Side-chain changes in a minibinder against a Nocardioides NUDIX hydrolase

The target was a NUDIX hydrolase from Nocardioides.

Target sequence: MHRFASTTLVDPHGRLLVQERDEHPRIDPERWGFPGGGVEEGESYEQAAYRELAEETGVVLDGGLVLWGERTFFSEPCGGDDTFRLYAARTELTEVECHEGRQMVFVEPARLRTLPLTTSCALVLDDFLASDLYRELLP

Starting minibinder sequence: PSLTPRDREIFAAMRREVAAAPNSRKYPLLLKYAALYPGVPNARLALAEIKRIVLAGYLEARRRRQ

This is the structural model for those sequences.
Amino acid sequence: MHRFASTTLVDPHGRLLVQERDEHPRIDPERWGFPGGGVEEGESYEQAAYRELAEETGVVLDGGLVLWGERTFFSEPCGGDDTFRLYAARTELTEVECHEGRQMVFVEPARLRTLPLTTSCALVLDDFLASDLYRELLP
Amino acid sequence: PSLTPRDREIFAAMRREVAAAPNSRKYPLLLKYAALYPGVPNARLALAEIKRIVLAGYLEARRRRQ
Repeated sequence: MHRFASTTLVDPHGRLLVQERDEHPRIDPERWGFPGGGVEEGESYEQAAYRELAEETGVVLDGGLVLWGERTFFSEPCGGDDTFRLYAARTELTEVECHEGRQMVFVEPARLRTLPLTTSCALVLDDFLASDLYRELLP
Repeated sequence: PSLTPRDREIFAAMRREVAAAPNSRKYPLLLKYAALYPGVPNARLALAEIKRIVLAGYLEARRRRQ
């Protein structure tokens, strides 16, 4: 079993922070997904969400992430179930640094739905966009 | 308005602890401190300095892994 934590930030226009993955990852190469990664030993999901956001984008939050939800799915590359948690927060930023993947950008929800998504992103995106949390994060 | 002498002392101690901690512990310390001192006037500027220390540690460690 692997545990993953991801973060999306919602900008002043309601766009979501996402990563276009490059060709190197074993899982979902060249697909679009939320910044994040594996939860490390001795680390909570929330701590991993903060850490991965900082490492991958340079954005260091000092609080404010809200857990949207959790999903479990079978991962063929890992041969077992993966548990994924998504955190979100509002941001005044409209751009961030890209420390991983091809780009790290804010994307309009309608456009994002047309992109080739990672498994985890595809699993949760519509439910997130319909959620009270997303609505509260909008300006 | 500037920080009070006590607040300056508190944030200086926090900064020293974060700087001395291993990189894996710097962010948890930042989150702990931010949760303990919400609403302190000018705390945002003091926390920003600590944030820079946290980020620098992560970026240095990432360079070493690559």

All structures and binding effects described here were predicted by computation, not measured.

The first variant, K26I in the binder's second helix, was a far poorer predicted binder than its parent, the starting design. Lys26 had no stable contact with the target, and with isoleucine there the binder could not be placed reliably. The contacts did not explain the loss, and the change was dropped.

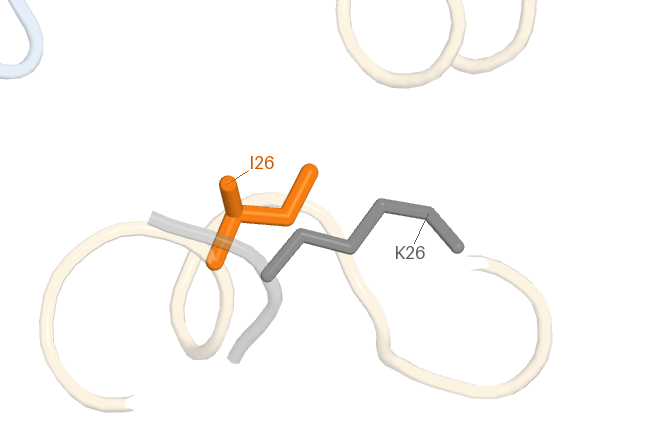
K26I overlaid on the parent's pose, with the old side chain gray, the new one orange and no target residue (otherwise blue) near enough to draw. These views use one predicted model apiece and draw its polar contacts as dashes; the text follows the consensus of the predictions, so the two can differ.

V40R, in a binder loop, raised predicted affinity. Neither valine nor arginine touched the target consistently. A charged side chain may have suited the loop better than a hydrophobic one, but no contact accounted for the gain. This variant became the parent.

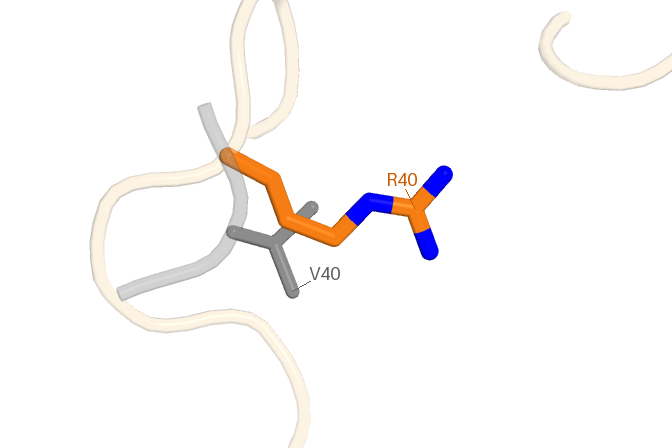
V40R, with no target residue near enough to draw.

With L30F, in the second helix, predicted affinity was much lower. The binder's Leu30 had rested against the target's Asp62, whereas the phenylalanine variant had no dependable bound arrangement. The larger, rigid ring may not have fitted there. Leucine stayed.

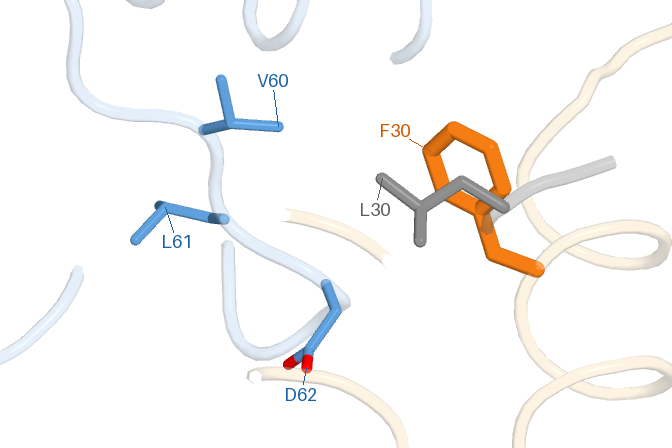
L30F overlaid on the parent's pose, beside target Val60, Leu61 and Asp62.

K26I, made this time on the parent carrying V40R, gave a far better predicted binder. Position 26 still made no lasting contact, but the interface shifted around it. The binder's Asn23 gained a hydrogen bond to target Glu40 and packing against target Arg51, while its Ser24 met target Glu43. Binder Tyr27 lost its packing against target Arg51 and Val60, along with its hydrogen bond to the Leu61 backbone.

Isoleucine may have acted indirectly, by altering how the second helix sat on the target. The same change had opposite outcomes with and without Arg40, so its effect depended on the surrounding sequence, though the contacts did not show why. The variant with both changes became the parent.

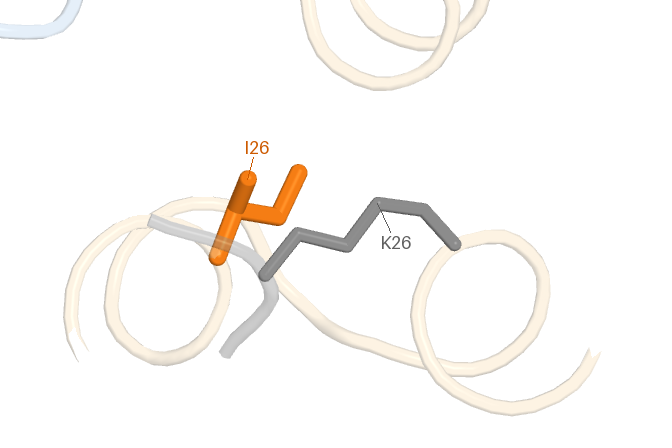
K26I, with no target residue close enough to show.

L55A, in the third helix, was expected to reduce affinity sharply. The binder's Leu55 had covered the target's Ala54, Gly58 and Val60, while alanine only grazed Val60. Binder Lys51 also lost its hydrogen bond to the Val60 backbone. A methyl group was probably too short to cover this nonpolar patch, and the parent was retained.

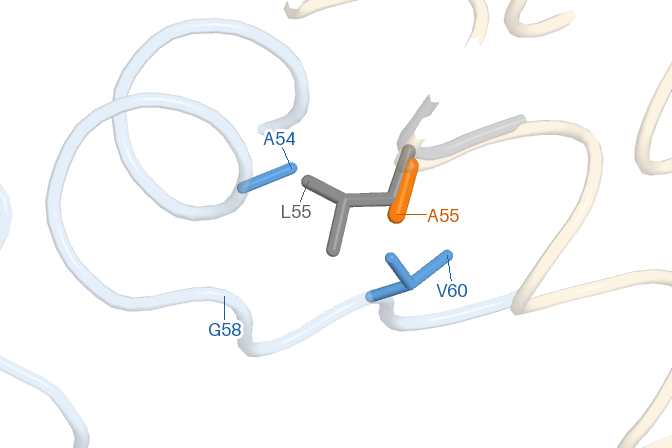
L55A with target Ala54, Gly58 and Val60.

At the same position, L55Q made a much poorer predicted binder. Glutamine kept the contact with target Val60 and hydrogen-bonded to the Gly58 backbone, but lacked leucine's packing against Ala54 and Gly58. Elsewhere, binder Asn23 switched its hydrogen bond from target Glu40 to Glu55, and binder Ser24 lost its backbone hydrogen bond to target Gln47. Binder Tyr27 gained packing against Gln47 but lost a hydrogen bond to the target's Gly63 backbone. The new polar contacts apparently could not repay the loss of a close hydrophobic fit. The change was discarded.

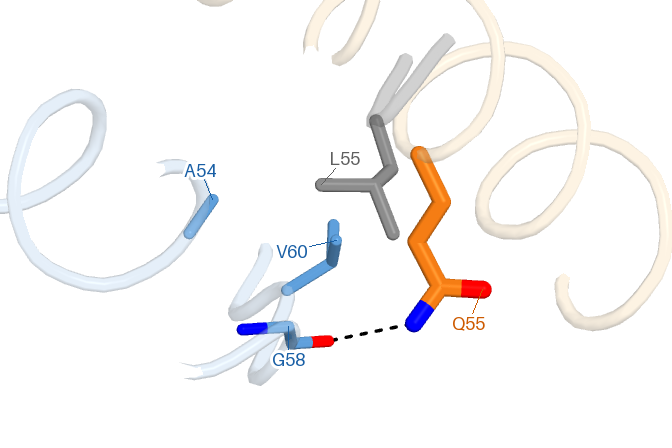
L55Q with target Ala54, Gly58 and Val60.

Predicted affinity fell steeply with A34Q, in the second helix. The binder's Ala34 had only brushed the target's Asp62. Glutamine packed against that aspartate, but binder Leu31 lost its own contact with it. The longer side chain may have crowded out a more useful neighbour, so a contact gained was no guarantee of a better interface. Alanine was kept.

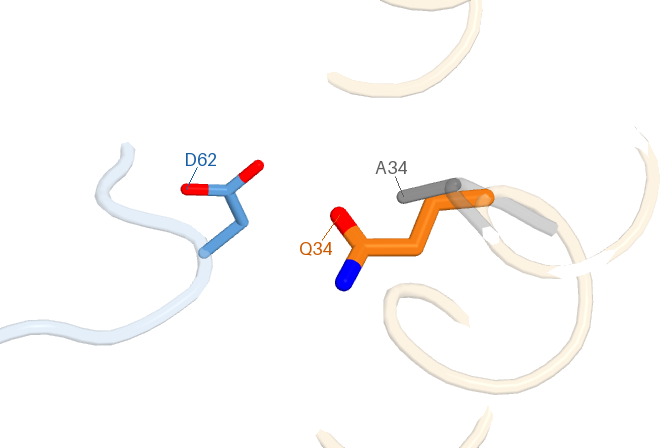
A34Q beside target Asp62.

L55F, in the third helix, was expected to hurt binding. Phenylalanine preserved leucine's contacts with target Ala54, Gly58 and Val60, and also reached His99. It cost less than alanine or glutamine had, which suggested that this patch preferred a sizeable hydrophobic group, with branched leucine fitting better than a flat ring. Leu55 remained in the binder.

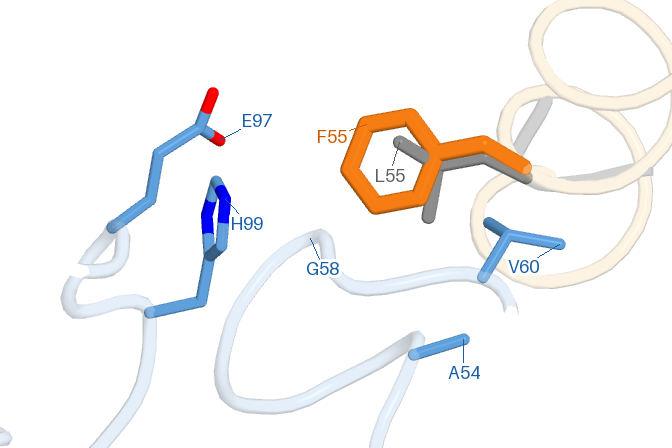
L55F among target Ala54, Gly58, Val60, Glu97 and His99.

S24Y, early in the second helix, left predicted affinity about the same. Like serine, tyrosine lay against target Glu43 and hydrogen-bonded through its backbone to target Gln47, and it added contact with Gly42. A backbone hydrogen bond needs no particular side chain, which may explain the tolerance for such different sizes. The change was not carried forward.

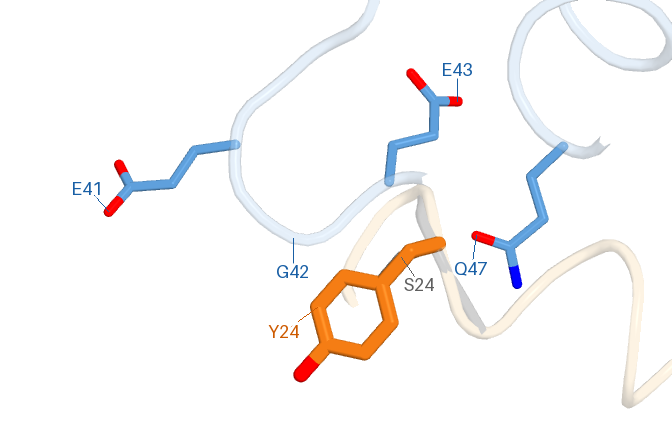
S24Y with target Glu41, Gly42, Glu43 and Gln47.

The K51Q variant, altered in the third helix, was a poorer predicted binder. The binder's Lys51 had packed against target Val60 and Asp62, with a hydrogen bond to the Val60 backbone and a salt bridge to Asp62. Neutral glutamine kept the Val60 interactions but lost those with Asp62, pointing to lysine's charge and reach as the likely advantage. Lysine stayed.

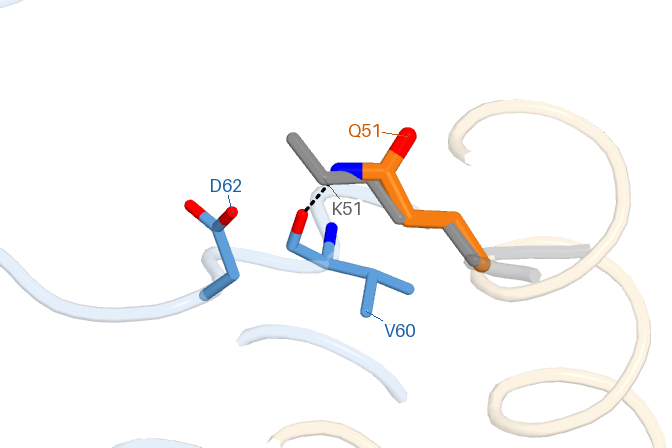
K51Q with target Val60 and Asp62.

L59D, also in the third helix, was expected to hurt binding severely. The binder's Leu59 had leaned on the target's Glu55, and with aspartate no reliable complex emerged. Placing a carboxylate beside that glutamate probably introduced repulsion while removing nonpolar packing. The parent was unchanged.

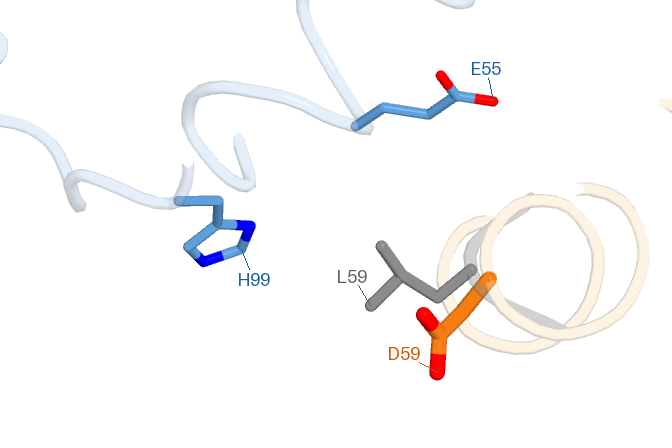
L59D near target Glu55 and His99.

L31E, in the second helix, lowered predicted affinity greatly. Binder Leu31 had sat against target Asp62, whereas glutamate made no persistent contact with the target. Here too, an acidic side chain was probably repelled by an acidic partner that leucine could approach freely. The change was set aside.

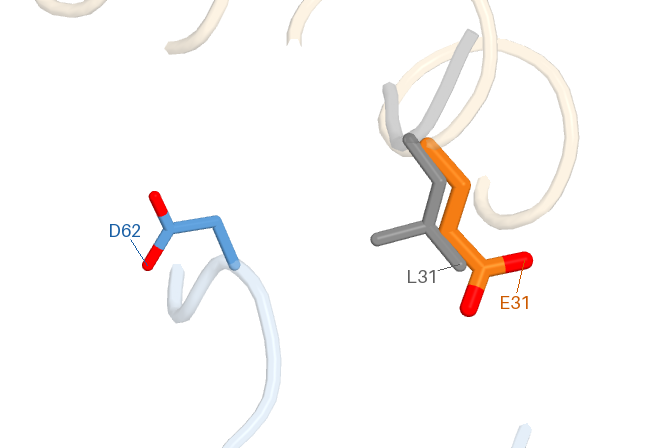
L31E near target Asp62.

With N23P, at the start of the second helix, predicted affinity was essentially unchanged. The binder's Asn23 had hydrogen-bonded to target Glu40 and packed against target Arg51, while proline only skimmed Glu43 and Arg51. Either asparagine's contacts were worth little, or proline, often well tolerated at the beginning of a helix, made up for them. The parent was retained.

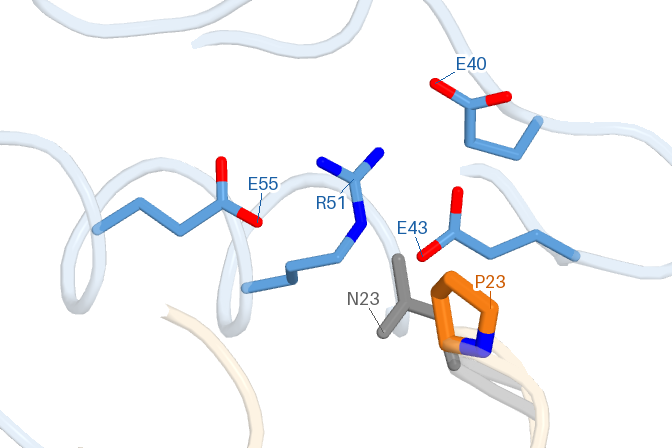
N23P with target Glu40, Glu43, Arg51 and Glu55.

N23T, at the same site, was expected to enhance affinity. Threonine also gave up the hydrogen bond to target Glu40 and made only light contact with target Glu43 and Arg51, but the binder's neighbouring Ser24 gained packing against target Gly42. Threonine's own contacts resembled proline's and did not explain the benefit, which may have come from a small adjustment of the helix end. This variant became the parent.

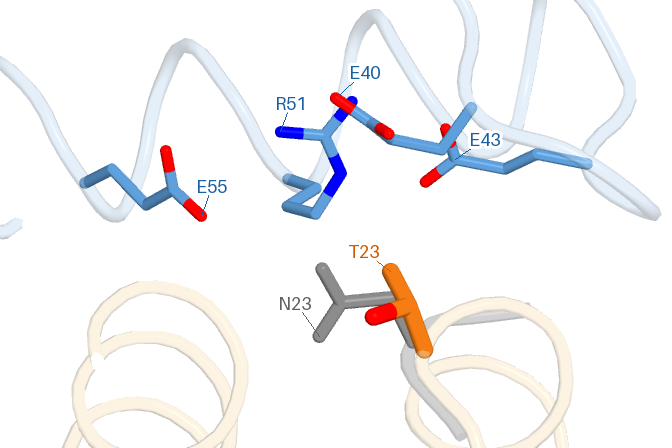
N23T with target Glu40, Glu43, Arg51 and Glu55.

Y27M, a turn further along the helix, gave lower predicted affinity. The binder's Tyr27 had lain against target Gln47 and Tyr50, hydrogen-bonding to Tyr50 and the Gly63 backbone. Methionine touched Tyr50 and Asp62 but formed neither hydrogen bond, and binder Ser24 lost contact with target Gly42. The site seemed to favor tyrosine's pairing of an aromatic ring with a hydroxyl, and tyrosine was kept.

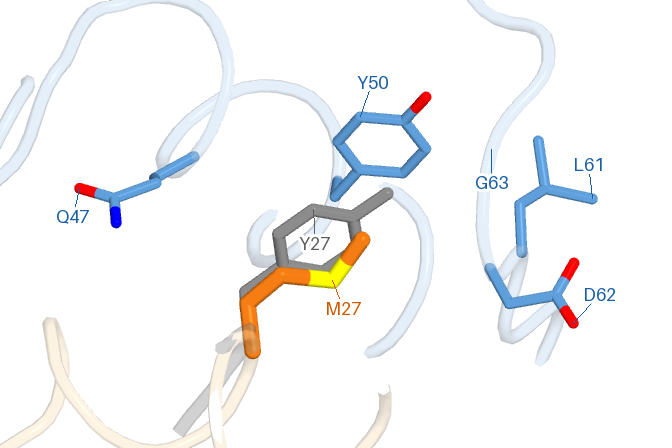
Y27M among target Gln47, Tyr50, Leu61, Asp62 and Gly63.

R65Y, near the end of the third helix, produced a far poorer predicted binder. The binder's Arg65 had packed against target Glu40 and formed salt bridges with Glu40 and Glu55, despite lying near the target's positively charged Arg51. Tyrosine held no stable contact. Attraction to the glutamates had apparently outweighed the nearby repulsion, and the change was dropped.

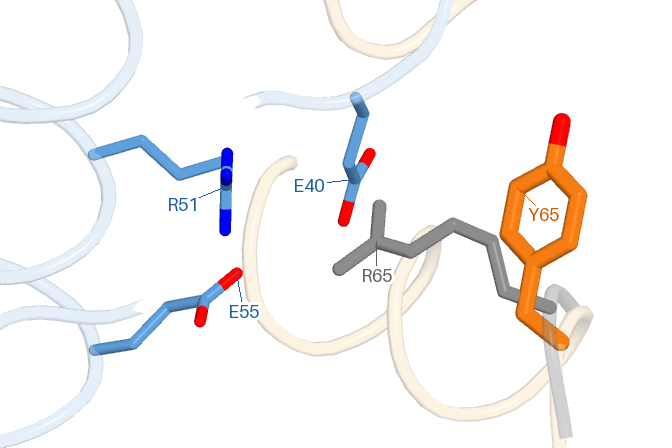
R65Y with target Glu40, Arg51 and Glu55.

The best design overall carried N23T, K26I and V40R, and was a far better predicted binder than the starting design, with a confidently modelled interface.

Final sequence: PSLTPRDREIFAAMRREVAAAPTSRIYPLLLKYAALYPGRPNARLALAEIKRIVLAGYLEARRRRQ

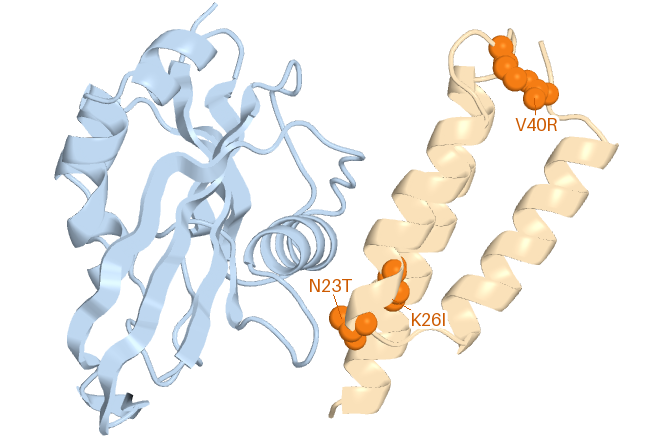
The final complex, with the target pale blue, the binder pale orange and the side chains changed by N23T, K26I and V40R as orange spheres.

Taken together, the predictions favored a binder that combined close hydrophobic packing with positive charges facing the target's acidic residues. On the binder's third helix, leucine was preferred at position 55, by the target's Ala54 and Gly58, over smaller, polar or aromatic replacements. Lysine was preferred at 51, beside target Val60 and Asp62, although its salt bridge was not evident in the final model. Leu59 suited the contact with target Glu55, and Arg65 bridged target Glu40 and Glu55. Binder Val54 and Tyr58 added packing, and binder Arg62 paired with target Glu100, but these positions were not varied.

On the binder's second helix, the predictions favored tyrosine at 27 for packing and hydrogen bonding around target Tyr50, leucines at 30 and 31 against target Asp62, and a small residue at 34. Position 24 accepted either serine or tyrosine. They disfavored extra bulk at 30 or 34, acidic side chains at 31 or 59, and loss of the positive charge at 51 or 65. The predicted gains came from Thr23, Arg40 and, with Arg40 present, Ile26, all binder residues with little or no direct target contact. The predictions therefore favored preserving the central contact residues while adjusting positions at the edge of the interface and beyond it.